Nanobody mutations at a helical surface of a Rhodobacterales transglycosylase SLT domain

The site posed a problem of mixed chemistry: aromatic and aliphatic side chains lay among charged and polar ones, on helices and adjoining loops. A binder covering such a surface has to exclude water without leaving polar groups stranded. The target was a transglycosylase SLT domain-containing protein from Rhodobacterales, and the binder was a 126-residue nanobody. All structures were computer models, and all binding effects were predicted from them rather than measured.

Target sequence: MQEEKPGWFAAMRKTEEKWGVPVAVQLATIARESSFRADARPTKRVGSSIFARDVPLSSAYGYAQAIDGTWEGYISDTGRRGADREDFSDASDFIGWYMNSNARVNGVPVTDAYNQYLAFHEGKAGFARGSYRKKTWLPGVARDVQNWAGIYHRQLMTCSSY

Starting nanobody: QVQLVESGGGPVEAGGSLRLSCAASGRSFMIASVAWFRQAPGKEREFLSVLRLIDGSTSIADSVKGRFTMSRDPAKITVYLQMNGLKPEDTAVYYCAATANMFGSPLDREDEYDDWGQGTQVTVSS

Backbone model:
């Protein structure tokens, strides 16, 4: 695991030390949000035939799929004005900041991948109102994120180079 | 970024059995599912089976159901295709493929897979 991308795991360990969010939770969140792609952006195809083109569905971008407003809040809170959604270390730090903030605001432990993902997707205020209950597909996705976090946790516990 | 290496192919007599292996390396933490495909000479690539790593569940193509089974080694990122009752029409190059798609799309289409092995030849003689 670590031998594939040592810089990524060093960044995620730093995030865990700083914000308390386990490496396994960060991995599962990034896997869900971007499939580990630096330039991920949700699009839909508009137009017809040879004139069709892809347009963004939202401002979500990068490894963590942060939207503009939330990313701007992260920069304002942390002072990290040069942070880049395409940079893995910055995306990792953003996830740590966000989930740590959700732990303070909503009482969700940073180790609770299921509820942390619900809040990550719906926003901290939306999570508090239970907005995920109206999206019957979303709790299923959050359960998958939790299961992947468990798989990654077990892999990390057996890896001596971690 | 994921590398897949098939092994276990070779010649076999009709009615015999083979066990193919697919070993993953590189960024193997990115693998969500592993599938087996095959391509006979002059034919299009055919889906055989897929294993989802999240729960170990498998799906098997009707054409080989009852003869082929897929499994994994939980200690390694290695998946297997057990092929029993082999027939001359099973002669093909067998490929494993991996996807990072962690959520429920159809996984029997080759365009769902980004990483492919080099293939291993299976030749079934009568």
């Amino acid at each position: 695991m670590q031998e594939e991308k040592p810089g990524w795991f060093a960044a995620m360990r730093k995030t865990e030390e700083k914000w308390g969010v386990p490496v396994a939770v960060q991995l599962a969140t990034i896997a869900r949000e971007s499939s580990f792609r630096a330039d991920a952006r949700p699009t839909k195809r508009v137009g017809s035939s040879i004139f069709a083109r892809d347009v963004p569905l939202s401002s979500a971008y990068g490894y963590a799929q942060a939207i503009d407003g939330t990313w701007e809040g992260y920069i304002s809170d942390t002072g990290r004005r040069g942070a880049d959604r395409e940079d893995f270390s910055d995306a990792s730090d953003f996830i740590g900041w966000y989930m740590n903030s959700n732990a303070r605001v909503n009482g969700v432990p940073v180790t609770d991948a299921y509820n942390q993902y619900l809040a990550f997707h719906e926003g901290k205020a939306g999570f508090a109102r239970g907005s995920y209950r109206k999206k019957t597909w979303l709790p299923g996705v959050a359960r998958d994120v939790q299961n992947w976090a468990g798989i990654y946790h077990r892999q990390l516990m057996t890896c001596s180079s971690y | 970024q994921v590398q897949l290496v098939e092994s276990g192919g070779g010649p076999v007599e009709a009615g015999g059995s083979l066990r193919l292996s697919c070993a993953a390396s590189g960024r193997s933490f990115m693998i969500a599912s592993v599938a087996w495909f095959r391509q006979a000479p002059g034919k299009e690539r055919e889906f055989l089976s897929v294993l989802r790593l999240i729960d170990g569940s498998t799906s098997i193509a009707d054409s080989v159901k009852g003869r082929f089974t897929m499994s994994r080694d939980p200690a390694k990122i290695t998946v297997y295709l057990q092929m029993n009752g082999l027939k001359p029409e099973d002669t093909a190059v067998y490929y494993c493929a991996a996807t990072a798609n962690m959520f429920g799309s159809p996984l029997d289409r080759e365009d769902e897979y980004d990483d492919w092995g080099q293939g291993t030849q299976v030749t079934v003689s009568s």

Residues were numbered sequentially along each chain, not by an antibody scheme, and all mutations were in the binder. Each candidate was built from and compared with the parent, the best design up to that point. The starting nanobody had no reliably modelled binding position.

(1) The first candidate carried Gly26Thr, Arg27Tyr and Phe29Tyr in CDR1 and Ala100Ile in CDR3, and it ranked lower. Like the parent, it had no dependable placement on the target, so contacts could not explain the difference.

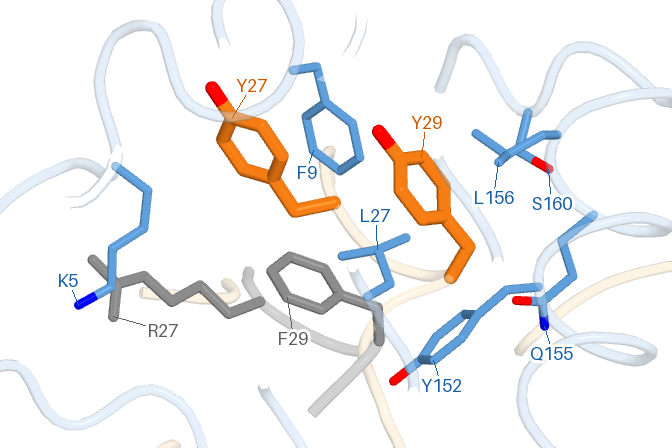
Phe29Tyr and Arg27Tyr near target Lys5, Phe9, Leu27 and Tyr152, with old side chains in gray, new ones in orange and target residues in blue. These views use one predicted model apiece and draw its polar contacts as dashes; the description keeps to bonds found in a majority of the models.

(2) With Phe29Ser in CDR1 and Phe103Leu in CDR3, computed binding went down. Two aromatic rings were removed, but neither model was certain enough to show what they had touched.

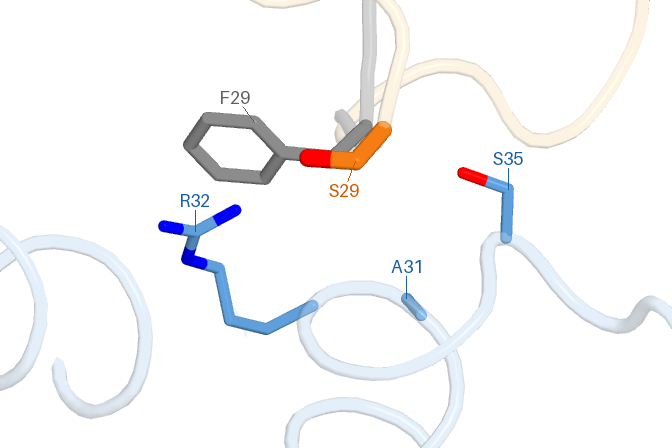
Phe29Ser near target Ala31, Arg32 and Ser35, with the parent overlaid on the candidate's pose.

(3) Gly26Tyr, Arg27Asn, Phe29Lys and Phe103Arg together were inferior by the score. Positive charges replaced the same two rings, and the binding position remained unresolved.

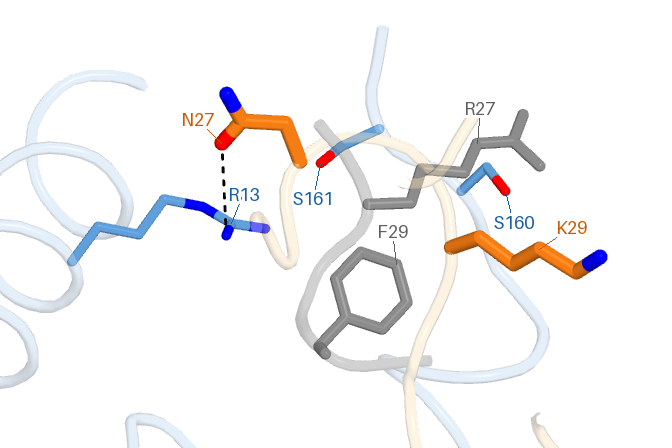
Phe29Lys and Arg27Asn near target Arg13, Ser160 and Ser161, with the parent overlaid on the candidate's pose.

(4) Predicted affinity decreased with Gly26Ser and Met30Asp. This more polar CDR1 also yielded no trustworthy contacts to interpret, and the starting design remained the parent.

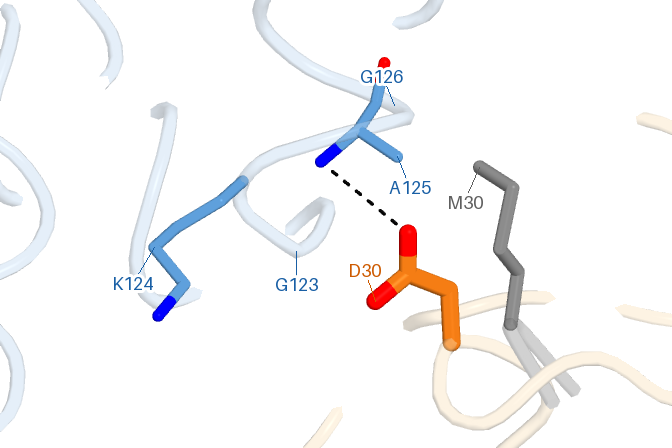
Met30Asp near target Gly123, Lys124 and Ala125, with the parent overlaid on the candidate's pose.

(5) Met30Leu in CDR1 and Met102Phe in CDR3 were predicted to be strongly advantageous, and this candidate became the parent. A well-defined complex appeared. Leu30 lay against target Phe36, while Phe102 contacted target Ala31, Ser35, Phe36 and Trp148 and formed a backbone hydrogen bond to Ser35. Less flexible hydrophobic side chains probably suited this aromatic patch better than methionines, although the two contributions were not separated. The binder's existing Phe29 now sat among target Trp8, Phe9, Leu27, Phe36 and Tyr152, with a backbone hydrogen bond to Tyr152.

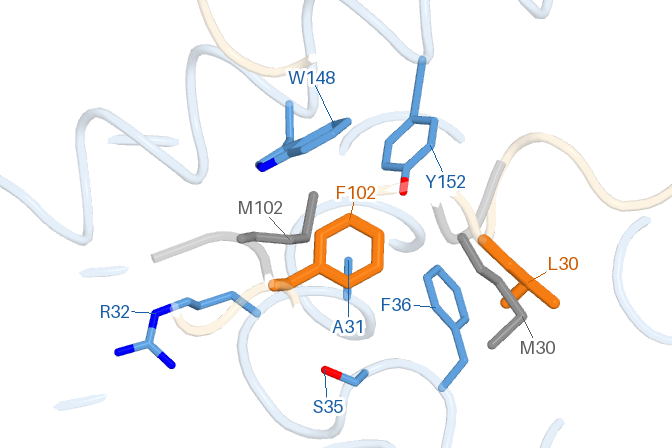
Met102Phe and Met30Leu with target Ala31, Ser35, Phe36 and Trp148.

(6) The combination of Arg27Trp, Leu30Phe, Ala100Asp and Phe103His ranked far lower. In the parent, Arg27 grazed target Trp8, Leu30 met target Phe36, Ala100 made a backbone hydrogen bond to target Ser35, and Phe103 rested on target Arg32. The candidate could no longer be placed reliably. Added bulk in CDR1 or added polarity in CDR3 could each have been responsible.

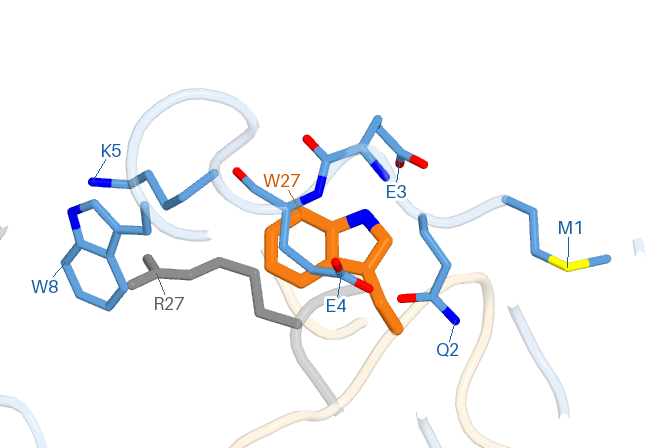
Arg27Trp near target Glu4, Lys5 and Trp8, with the candidate overlaid on the parent's pose.

(7) Computed binding went down sharply with Phe29Leu and Phe103Leu, and the defined pose was lost. Phe29 had occupied the largely aromatic cluster around target Trp8, Phe9 and Tyr152, and Phe103 had covered target Arg32. Leucine is hydrophobic but smaller and without a flat face, which suggested that ring shape mattered at one or both positions.

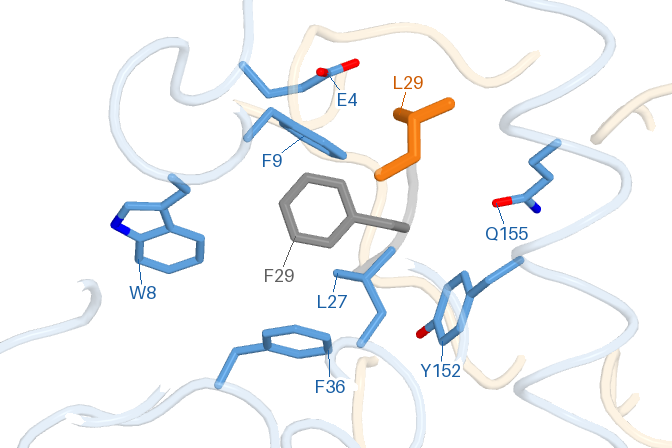
Phe29Leu near target Trp8, Phe9, Phe36 and Tyr152, with the candidate overlaid on the parent's pose.

(8) A candidate with Leu30Phe and Ile31Met in CDR1 was inferior by the score. Phe30 kept the contact with target Phe36 and reached target Trp8, while Met31, like the isoleucine, only brushed target Trp148. However, binder Phe29 exchanged target Trp8 and Phe36 for Gln155 and Leu156, and binder Leu53 lost its packing against target Trp148. The larger ring at position 30 may have displaced Phe29, gaining a contact at its neighbor's expense.

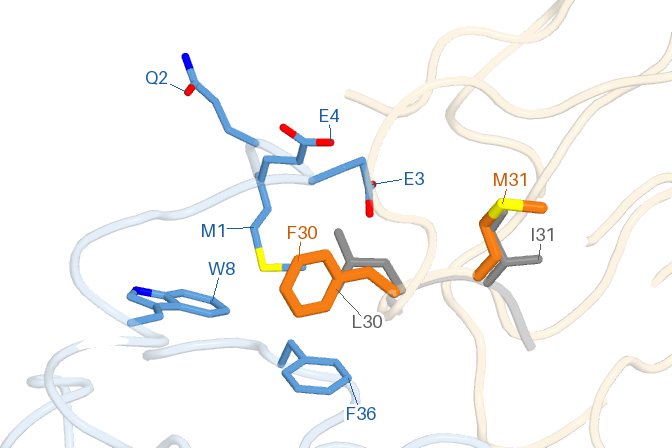
Leu30Phe and Ile31Met with target Glu4, Trp8 and Phe36.

(9) Arg27Tyr, Leu53Pro, Asn101Asp and Phe102Val, spanning all three CDRs, were predicted to be severely damaging. No credible complex remained. Valine was probably too short to bridge target Phe36 and Trp148 as Phe102 had, and proline may have distorted CDR2 where Leu53 met target Trp148. Arg27 and Asn101 had made only marginal contacts, with target Trp8 and Ser35 respectively.

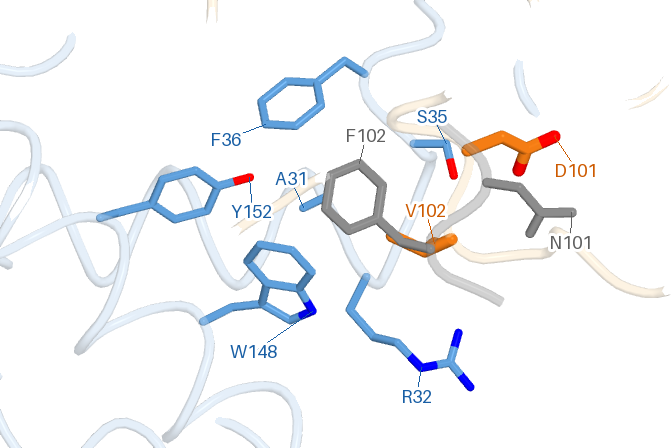
Phe102Val and Asn101Asp near target Ser35, Phe36 and Trp148, with the candidate overlaid on the parent's pose.

(10) With Phe29Tyr in CDR1 and Ile54His in CDR2, predicted affinity decreased greatly. The model became uncertain. Tyrosine would have brought a hydroxyl into the hydrophobic surroundings of Phe29, and histidine put a polar ring where Ile54 had fitted against target Asp144, Asn147 and Trp148. Either could have caused the loss.

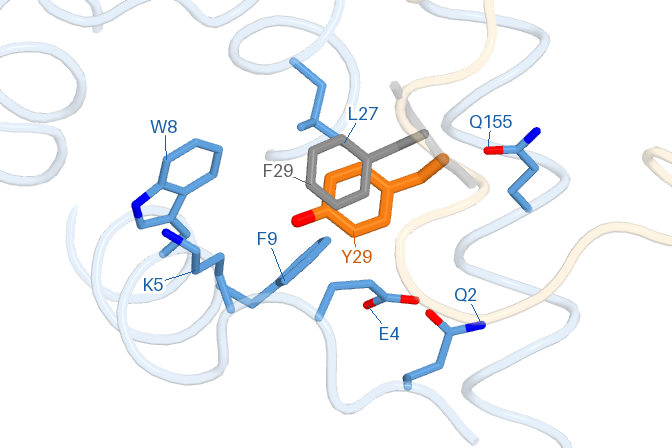
Phe29Tyr near target Trp8, Phe9 and Leu27, with the candidate overlaid on the parent's pose.

(11) Ala32Ser and Val34Leu in CDR1 ranked higher, and both were carried into the new parent. Ser32 packed against target Trp148, which the alanine had only grazed. Position 34 had no consistent target contact before or after, so any effect there was presumably indirect. Binder Phe103 also extended its contacts to target Glu33 and Ser35, consistent with a subtle reseating of the loops.

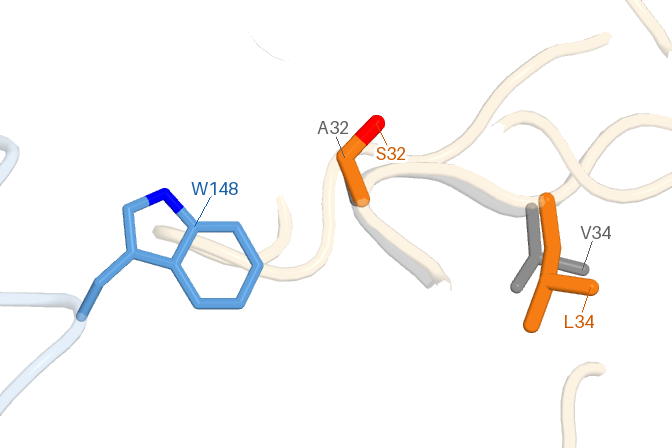
Ala32Ser and Val34Leu with target Trp148.

(12) Ile54Val and Phe102Tyr proved far inferior by the score. The binding position was no longer dependable, although both mutations were conservative. Valine shortened the side chain facing target Asp144, Asn147 and Trp148, and tyrosine added a hydroxyl to the ring beside target Ala31, Phe36 and Trp148. At least one of these sites appeared to require a close fit.

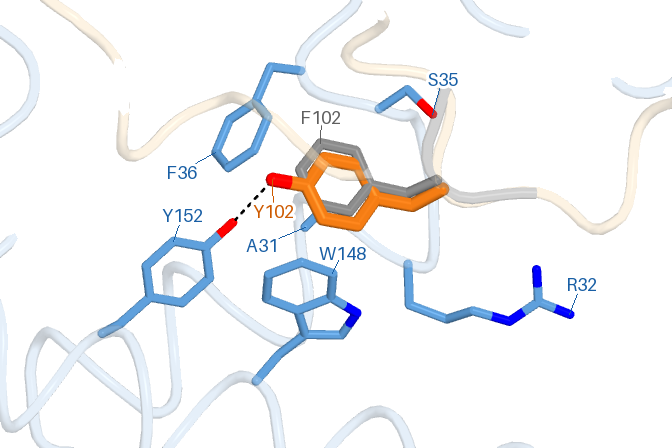
Phe102Tyr with target Ala31, Ser35, Phe36 and Trp148.

(13) When Gly26Pro, Phe29Tyr, Ser32Gly and Phe102Leu were combined, computed binding went down steeply. The interface could not be resolved. Both central phenylalanines had been altered, and glycine removed the side chain that Ser32 had placed against target Trp148. Gly26 had no regular target contact, though proline could have constrained the loop.

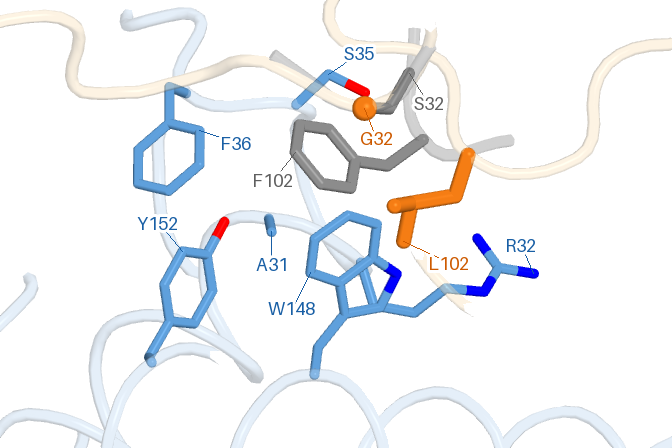
Phe102Leu and Ser32Gly near target Phe36, Trp148 and Tyr152, with the candidate overlaid on the parent's pose.

(14) The pair Ile54Met and Phe102Tyr ranked much lower. A long, flexible residue replaced the isoleucine on target Asp144, Asn147 and Trp148, and again no reliable pose emerged. Sharing Tyr102 with candidate 12 made its hydroxyl a plausible common cause, but position 54 had changed both times.

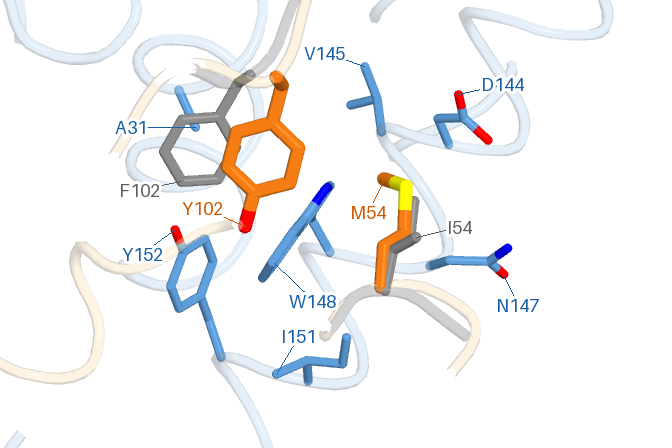
Phe102Tyr and Ile54Met near target Asp144, Asn147 and Trp148, with the candidate overlaid on the parent's pose.

(15) Arg27His with Phe102Leu was predicted to be highly damaging. The candidate lacked a settled position. Arg27 had packed against target Trp8 in this parent, whereas Phe102 had spanned target Ala31, Ser35, Phe36 and Trp148. Losing that ring was the likelier cause, given the losses that also accompanied valine and tyrosine there, but it was not tested alone.

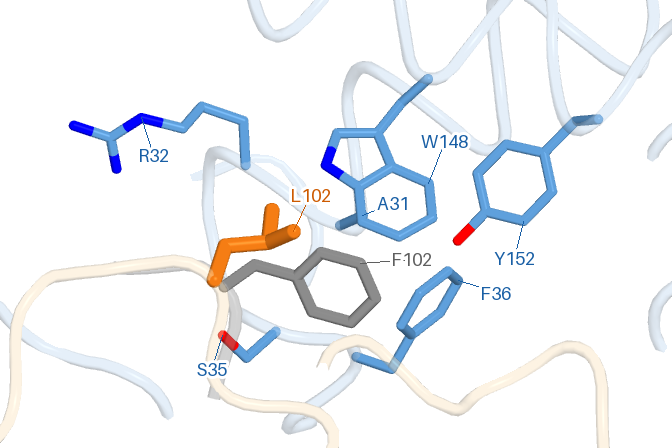
Phe102Leu near target Ala31, Phe36 and Trp148, with the candidate overlaid on the parent's pose.

(16) Arg27Gly, Ala100Pro, Asn101Ser and Phe103Tyr produced a large decrease in predicted affinity. The pose became doubtful. Glycine had no side chain to offer target Trp8, and the other mutations all bordered target Ser35. Proline lacks an amide hydrogen and restricts the main chain, so it may have disrupted the backbone bond from position 100 to that serine. Tyrosine also altered the ring lying along target Arg32 to Ser35.

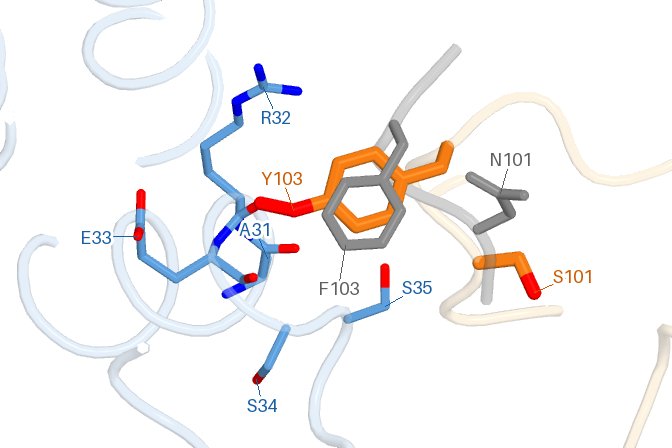
Phe103Tyr and Asn101Ser with target Arg32, Glu33, Ser34 and Ser35.

(17) The candidate bearing Gly26Asn, Leu53Ile, Ile54Leu and Phe103Asp ranked far lower. No secure interface was modelled. Aspartate removed the ring covering target Arg32 to Ser35 and could have been repelled by target Glu33. The CDR2 mutations preserved hydrophobicity but changed the branching of Leu53, lightly touching target Trp148 and Ile151, and of the more closely packed Ile54.

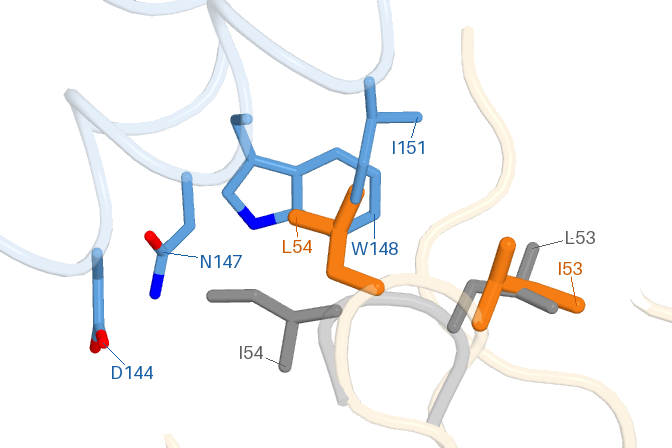
Ile54Leu and Leu53Ile near target Asp144, Asn147, Trp148 and Ile151, with the candidate overlaid on the parent's pose.

(18) With Arg27Ile, Ser28Thr, Ala100Met and Pro106Asp, computed binding went up, and all four were retained. Ile27 packed against target Glu4 and Lys5, presumably along their aliphatic portions, whereas Arg27 had contacted target Trp8. Met100 preserved the backbone hydrogen bond to target Ser35, although binder Phe103 lost its contact with that residue. Positions 28 and 106 had no persistent target contacts in either design. The gain could not be assigned to one mutation.

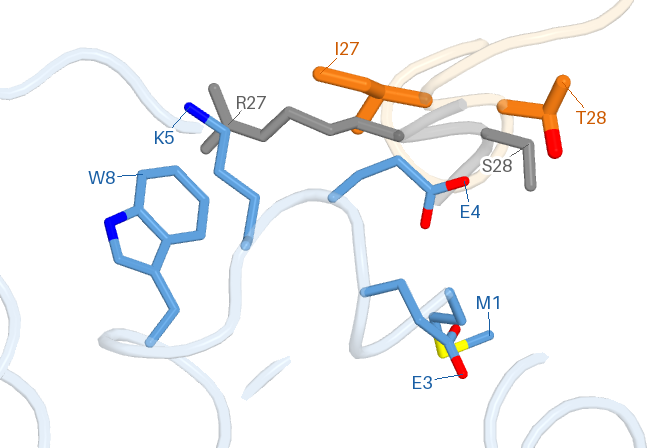
Arg27Ile and Ser28Thr with target Met1, Glu4, Lys5 and Trp8.

Candidate 18 was the best design overall, combining the mutations of candidates 5, 11 and 18. It ranked far higher than the starting nanobody and had a confidently predicted interface.

Final nanobody: QVQLVESGGGPVEAGGSLRLSCAASGITFLISSLAWFRQAPGKEREFLSVLRLIDGSTSIADSVKGRFTMSRDPAKITVYLQMNGLKPEDTAVYYCAATMNFFGSDLDREDEYDDWGQGTQVTVSS

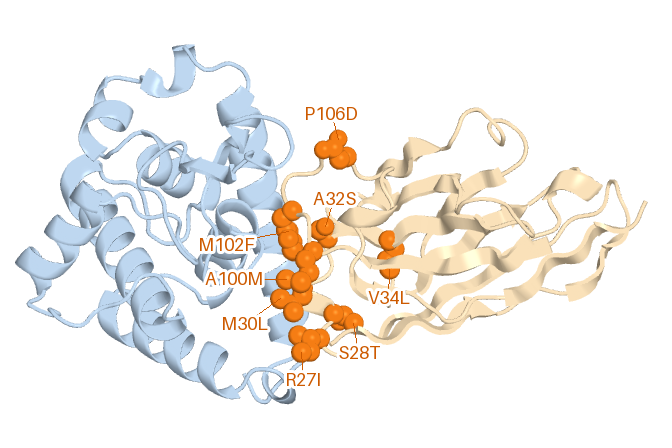
The final complex, with the target in pale blue, the binder in pale orange and side chains differing from the start as orange spheres.

For this target, the predictions favored phenylalanine at binder positions 29 and 102: the former among target Trp8, Phe9, Leu27, Phe36 and Tyr152, the latter against target Ala31, Phe36 and Trp148. Backbone hydrogen bonds complemented this packing, from position 29 to target Tyr152 and from positions 100 and 102 to target Ser35. Around this core, they favored Leu30 on target Phe36, branched hydrophobic Ile54 on target Asp144, Asn147 and Trp148, and aromatic Phe103 along target Arg32 to Ser34. Ile27 and a small Ser32 accompanied further gains at the edges.

The predictions disfavored smaller or hydroxyl-bearing replacements for the three phenylalanines, charge at position 103, extra bulk at position 30, reshaping of Ile54, and proline at positions 53 and 100. Because every candidate carried several mutations, these preferences were inferred from combinations rather than established for individual residues.